# Mutating a minibinder against an Hfx-Cass5 protein

A tryptophan sat at the centre of the site, on a helix of a bacterial integron cassette Hfx-Cass5 domain-containing protein, with nonpolar neighbours close by and charged residues around the rim. An 82-residue minibinder was modelled against it. Every structure and binding outcome here was computed, and none came from an experiment.

Target: MERDTISEIGIDGEGRLYVAPETKAFPYIYREAMEIHWDETGHYLFAPPPPRAQLATPVWWFQRILSAAKEQSCELCFSSNTKWNNVPAELQSKIVTFLESANV

Starting binder: MEEITIKKYKDGNLEVYDENGNLLDYSNARDDIRNYAIMILVIYDIPVDEEHLKKISELPSGYKLKLIIEKGKLLIATLEKQ

In silico complex, binder last:
Amino acid sequence: MERDTISEIGIDGEGRLYVAPETKAFPYIYREAMEIHWDETGHYLFAPPPPRAQLATPVWWFQRILSAAKEQSCELCFSSNTKWNNVPAELQSKIVTFLESANV
Amino acid sequence: MEEITIKKYKDGNLEVYDENGNLLDYSNARDDIRNYAIMILVIYDIPVDEEHLKKISELPSGYKLKLIIEKGKLLIATLEKQ
């Protein structure tokens, strides 16, 4: 299992949750999850825009993005240097709590 | 008060439904069940501890688990065969 650092977690201008890996690219992510996409120019994985993003909370989409990357043999790791962009405090808190609770 | 139902299939896949039968989320068979259970607890503000985790992570294939949740408290957990 390869590991890579998450450089950024954010919500874009269309309300899509995205996760930017520091180095690894995922041009074939669609093979694991048709709903997760790769933006080659921006170098990030992203969820569908609302209202197609499921009725689930953004935390469900965050988990789906990480799961899809893991299916391509890459574990995406949060770090103290991971940046947040346009992510509401409540959502940040849930993501951080999930990350701190998982793998302990 | 919220109600969700977690169904576990023979291939290990999970599906999570709201009280109206709408699909909230699903996992592939390759997901780590413990981490998935943690995510569910976090989403509903339920304390992440072993008692809560076991209810979800030990869900047998072919069964469904109905959870009744109020303000971060898991009030009822009912296990039923699908």

The starting binder was the first baseline, meaning the best design so far. Its first helix lay against target Val59, Trp60 and Phe98, while its third strand met target Trp60 and Arg64.

## Ile40Phe

The binder with Ile40Phe was predicted to bind far less avidly than the baseline. Ile40, in the first helix, had rested against target Trp60, and with phenylalanine no reliable complex emerged. The rigid ring may have been too bulky for that space.

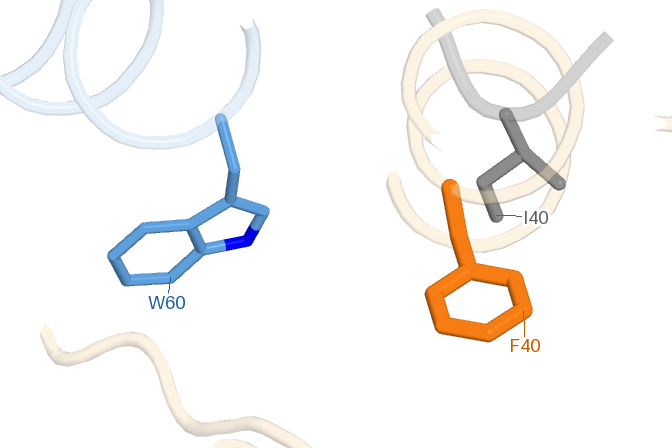
Ile40Phe beside target Trp60, with the old side chain gray, the new one orange and the target blue. These views use one predicted model apiece and draw its polar contacts as dashes; only those that persist from model to model count as bonds in the text.

## Val42Phe

Val42Phe fell far short of the baseline in the prediction. This helical valine had nestled among target Lys94, Thr97 and Phe98. The mutant could not be placed with confidence, suggesting little room for a large ring.

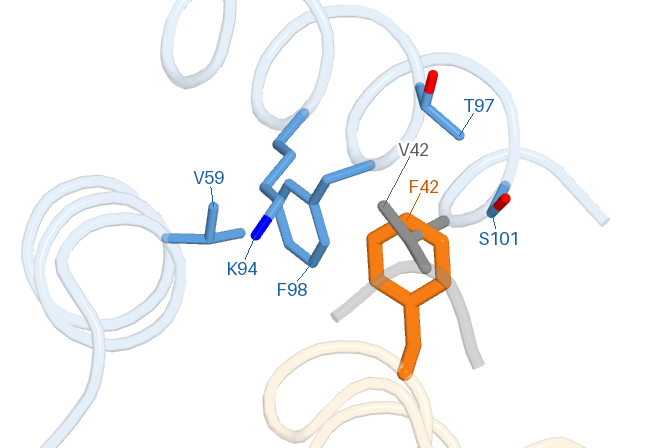
Val42Phe with target Val59, Lys94, Thr97, Phe98 and Ser101.

## Tyr44Lys

For Tyr44Lys, the computed call was worse. Neither residue at this helix position held a steady target contact, yet the binder shifted. Its Tyr36 gained a hydrogen bond to target Trp60, but Ile40 left that ring, and Asp25 and Tyr26 lost contacts with target Arg64. The tyrosine may have supported the interface indirectly.

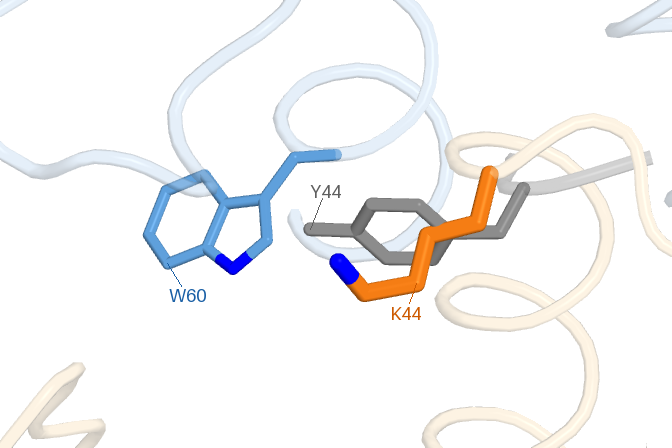
Tyr44Lys and target Trp60.

## Asn28His/Arg30Lys/Ile38Phe/Ile40Phe

This design was expected to bind far less avidly than the baseline, and its placement was uncertain. Binder Asn28 had made no steady contact, loop residue Arg30 had paired with target Glu32 and Glu71, and helical Ile38 had lain against target Ser101 and Ala102. Ile40Phe had been enough to unsettle the complex alone, so little could be learned about the others.

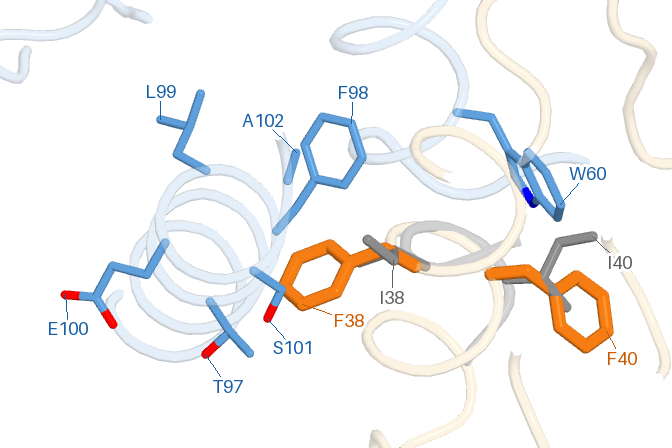
Ile38Phe and Ile40Phe laid onto the earlier pose, near target Trp60, Phe98, Ser101 and Ala102.

## Ile38Ser/Met39His/Ile43Gln/Asp45Gln

These mutations greatly underperformed the baseline in the model, leaving no dependable pose. Three nonpolar helix residues turned polar, including Met39, which had touched target Val59, Trp60, Gln63 and Phe98. Binder Asp45 also gave up the charge that had paired with target Lys94. Stripping the hydrophobic face was a likely cause.

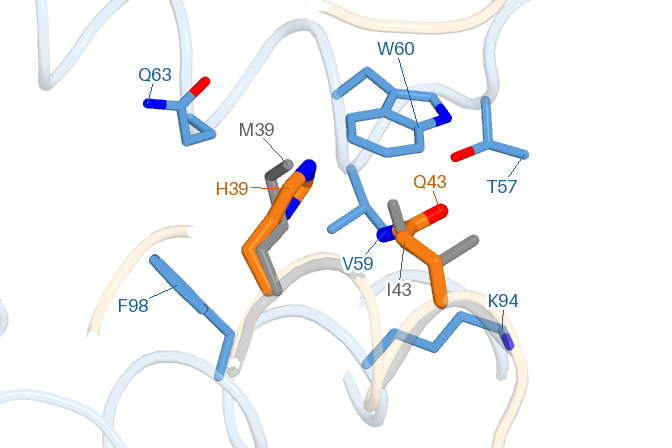
Met39His and Ile43Gln laid onto the earlier pose, near target Val59, Trp60, Gln63, Lys94 and Phe98.

## Asp25Phe

The prediction for Asp25Phe was better, and it became the baseline. In the third strand, the aspartate had touched target Trp60 and formed a salt bridge with Arg64. Phenylalanine gave up the bridge and lay against Thr57 and Trp60. Binder Tyr26 gained packing and a backbone hydrogen bond with Trp60, while binder Tyr36, Ile40 and Ile43 lost touch with it. Covering the tryptophan with aromatic rings apparently outweighed an exposed ion pair.

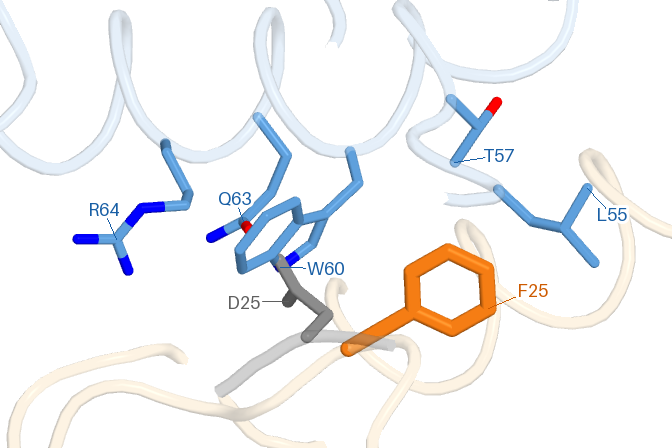
Asp25Phe with target Leu55, Thr57, Trp60, Gln63 and Arg64.

## Leu24Gln/Tyr26Phe/Arg34Met/Ile43Leu

This binder was predicted to hold the target far less avidly than the new baseline, with no trustworthy pose. Its Leu24 had only grazed the target, and Arg34 had no steady partner. Tyr26, however, had hydrogen-bonded to target Glu35 and Arg64, and Ile43 had met target Thr57 and Val59. Losing the hydroxyl or reshaping the helix contact could each have mattered.

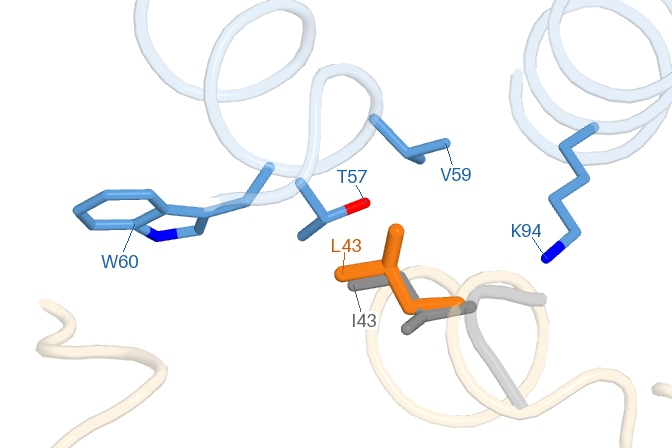
Ile43Leu laid onto the earlier pose, near target Thr57, Val59, Trp60 and Lys94.

## Phe25Val/Asn35Ile/Ile38Asn/Met39Lys

The model ranked this set far below the baseline and could not settle its position. The binder lost the Phe25 ring and the Asn35 side chain that had hydrogen-bonded to the backbone of target Asn103. Ile38 turned polar, and a charge replaced Met39 beside target Trp60 and Phe98. Burying that charge was plausibly costly, though it was not tested alone.

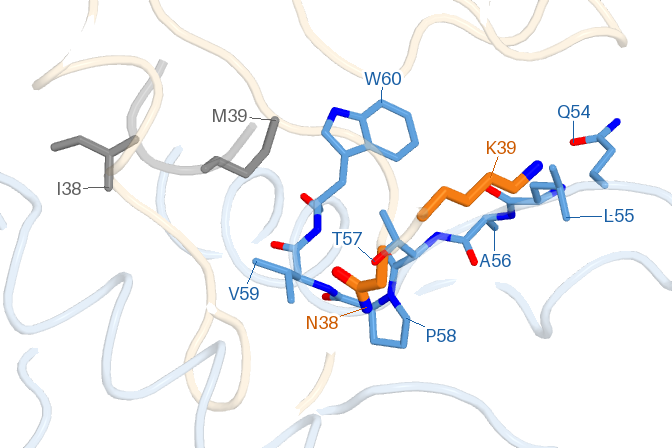
Met39Lys and Ile38Asn laid onto the earlier pose, with target Thr57, Pro58, Val59 and Trp60.

## Leu24Asn/Phe25Leu/Met39Glu/Ile43Leu

Here the computed verdict was far worse, without a credible complex. Binder position 39 took a negative charge at the same nonpolar patch, and position 25 lost its aromatic contact with target Trp60. Either could have contributed, as could the other two mutations.

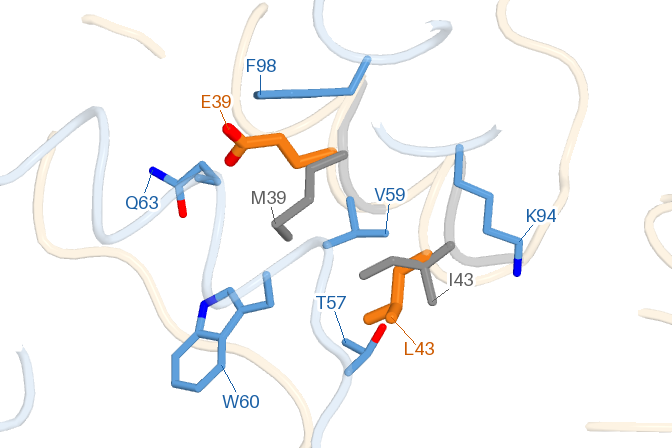
Met39Glu and Ile43Leu laid onto the earlier pose, near target Val59, Trp60, Gln63 and Phe98.

## Leu24Glu/Phe25Tyr/Tyr26Ile/Asp31Gly

This variant was expected to bind much less avidly than the baseline, and no clear pose was found. Position 25 stayed aromatic, but the strand gained a charge and lost the ring and hydroxyl of Tyr26. Glycine also removed the loop side chain that had hydrogen-bonded to target Gln63 and Ser67. These effects could not be separated.

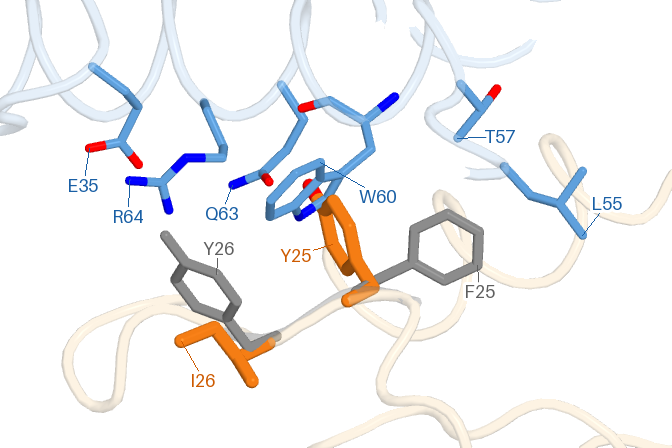
Phe25Tyr and Tyr26Ile laid onto the earlier pose, near target Glu35, Thr57, Trp60 and Arg64.

## Tyr26Trp/Arg30Lys/Met39Phe/Asp45Tyr

This combination trailed the baseline by a wide predicted margin. The binder docked differently, with Trp26 against target Trp61 and the prolines from Pro48 to Pro51. Binder Phe39 kept only the Trp60 contact, and positions 30 and 45 lost their salt bridges to target Glu71 and Lys94. The new tryptophan's extensive contacts evidently did not compensate.

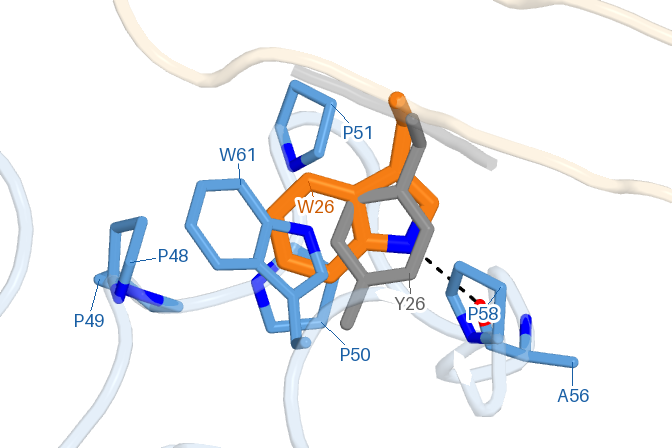
Tyr26Trp, with the old binder laid onto the new pose, near target Pro48 to Pro51 and Trp61.

## Asn28Arg/Ile38Val/Ile43Val/Val48Pro

The computed call was better, and all four mutations entered the baseline. Where binder Asn28 had no steady contact, arginine reached the backbone of target Glu32 and formed a salt bridge with Glu71. Binder Val38 added target Phe98 to its contacts, and Pro48 settled on Ser101, which valine had only brushed. Binder Val43 kept target Thr57 and its backbone bond to Lys94, while Met39 took over the Val59 contact.

Binder Arg34 also gained a hydrogen bond to the backbone of target Ser101, although Asp31 came near the like-charged target Glu71. Smaller side chains may have seated the helix better, and arginine suited the acidic rim, but no mutation could be credited individually.

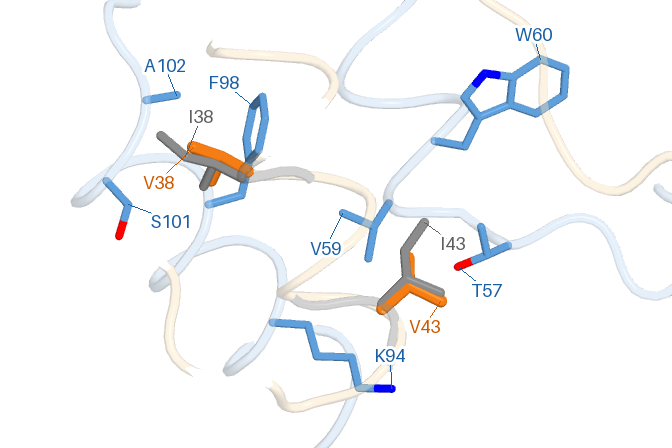
Ile43Val and Ile38Val with target Thr57, Val59, Lys94, Phe98, Ser101 and Ala102.

## Tyr26Lys

With Tyr26Lys, the binder was predicted to bind less avidly than this baseline. Tyrosine had packed against target Trp60 and Arg64 and hydrogen-bonded to both and to Glu35, whereas lysine merely grazed Trp60. Neighbouring contacts rearranged, and binder Arg28 lost its bridge to target Glu71. A flexible cation seemed a poor substitute for a ring with a polar tip.

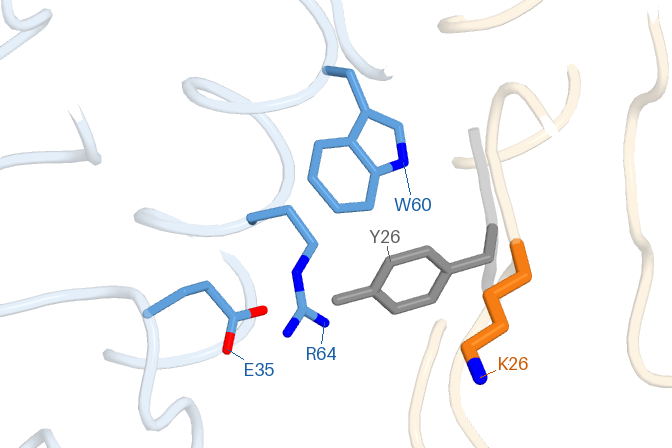
Tyr26Lys with target Glu35, Trp60 and Arg64.

## Phe25Met/Tyr26Glu/Arg30Lys/Val42Ala

These mutations ranked far beneath the baseline in the model, and the pose shifted. Binder Met25 moved to target Glu35, Glu26 made only backbone hydrogen bonds, and Ala42 lost the packing against target Lys94, Thr97 and Phe98. Binder Lys30 still paired with target Glu71. Weakening the strand and helix together probably loosened the fit.

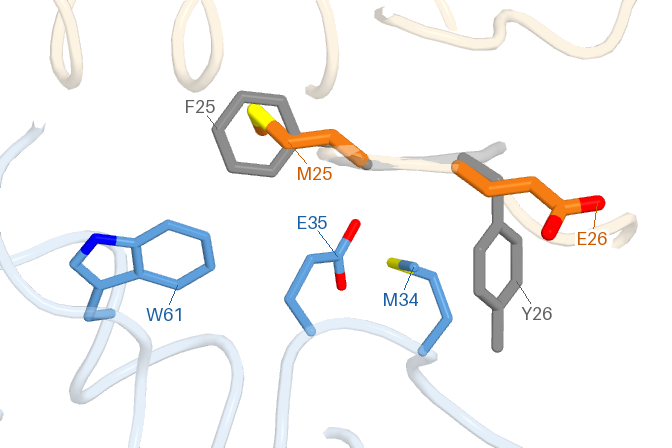
Tyr26Glu and Phe25Met, with the old binder laid onto the new pose, near target Met34, Glu35 and Trp61.

## Phe25Met/Arg30Lys/Lys55Leu/Glu70Asp

The predicted outcome was worse. Binder Met25 still touched target Trp60, and the strand gained backbone bonds to target Leu55 and Ala56. However, binder Tyr26 lost its bond to target Glu35 and its packing on Arg64, and Lys30 had no steady partner. Binder positions 55 and 70 made no steady target contact before or after. The strand may have gained its new bonds at the expense of the rim.

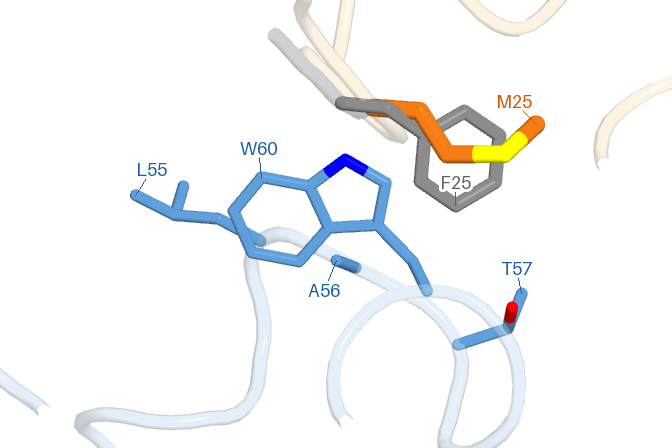
Phe25Met with target Leu55, Ala56, Thr57 and Trp60.

## Asp32Pro

Asp32Pro was expected to bind far less avidly than the baseline. This loop aspartate had only skimmed target Asn103, and proline made no steady contact. Binder Asp31 gained a hydrogen bond to target Ser67, while Met39 lost Gln63. Such small changes did not explain the drop, though proline may have strained the loop before the helix.

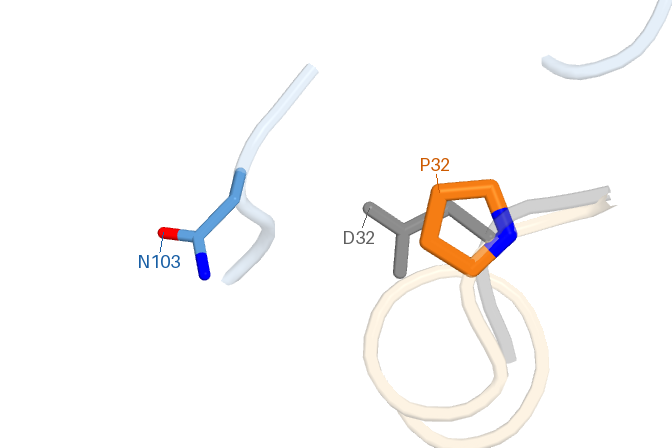
Asp32Pro and target Asn103.

## Arg30Lys

Arg30Lys roughly matched the baseline in the prediction and was not kept. Lysine preserved the salt bridge to target Glu71. Binder Asp31 gained a bridge to target Arg64, while Tyr26 and Met39 lost packing on Arg64 and Gln63, respectively. Either cation seemed adequate here, so this mutation was unlikely to explain the earlier losses by itself.

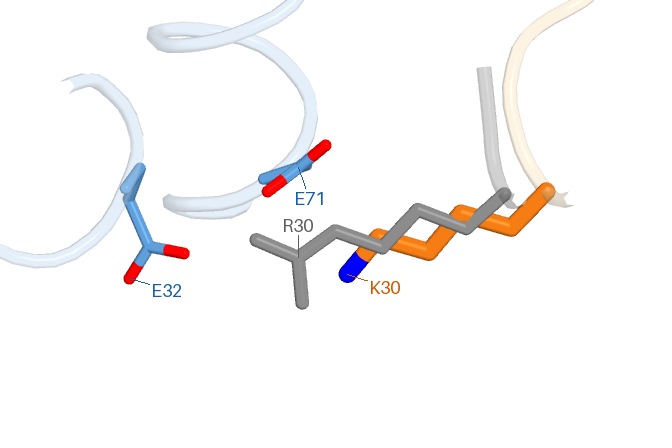
Arg30Lys with target Glu32 and Glu71.

## The resulting design

The best design carried Asp25Phe/Asn28Arg/Ile38Val/Ile43Val/Val48Pro. It was predicted to bind far better than the starting binder, with a confidently modelled interface.

Final binder: MEEITIKKYKDGNLEVYDENGNLLFYSRARDDIRNYAVMILVVYDIPPDEEHLKKISELPSGYKLKLIIEKGKLLIATLEKQ

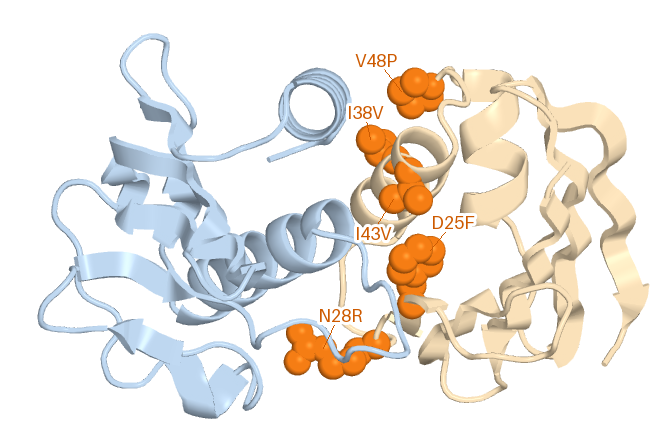
The final complex, with the target pale blue, the binder pale orange and the side chains that differ from the start as orange spheres.

## What the predictions favored

The predictions favored aromatic cover for target Trp60, with phenylalanine at binder position 25 and tyrosine at 26, which also reached target Glu35 and Arg64. Along the helix, they favored methionine at 39 and compact valines at 38, 42 and 43, facing the target surface formed by Thr57, Val59, Lys94 and Phe98. At the rim, they favored positive charge toward target Glu71, from arginine at 28 and either arginine or lysine at 30. Support for the mutations at 28, 38 and 43, and for proline at 48, came only as a group.

The mutations to avoid were phenylalanine at binder position 40 or 42, lysine at 26 or 44, and proline at 32. Every design with a polar or charged residue at 39 also fared badly in the models, though always alongside other mutations.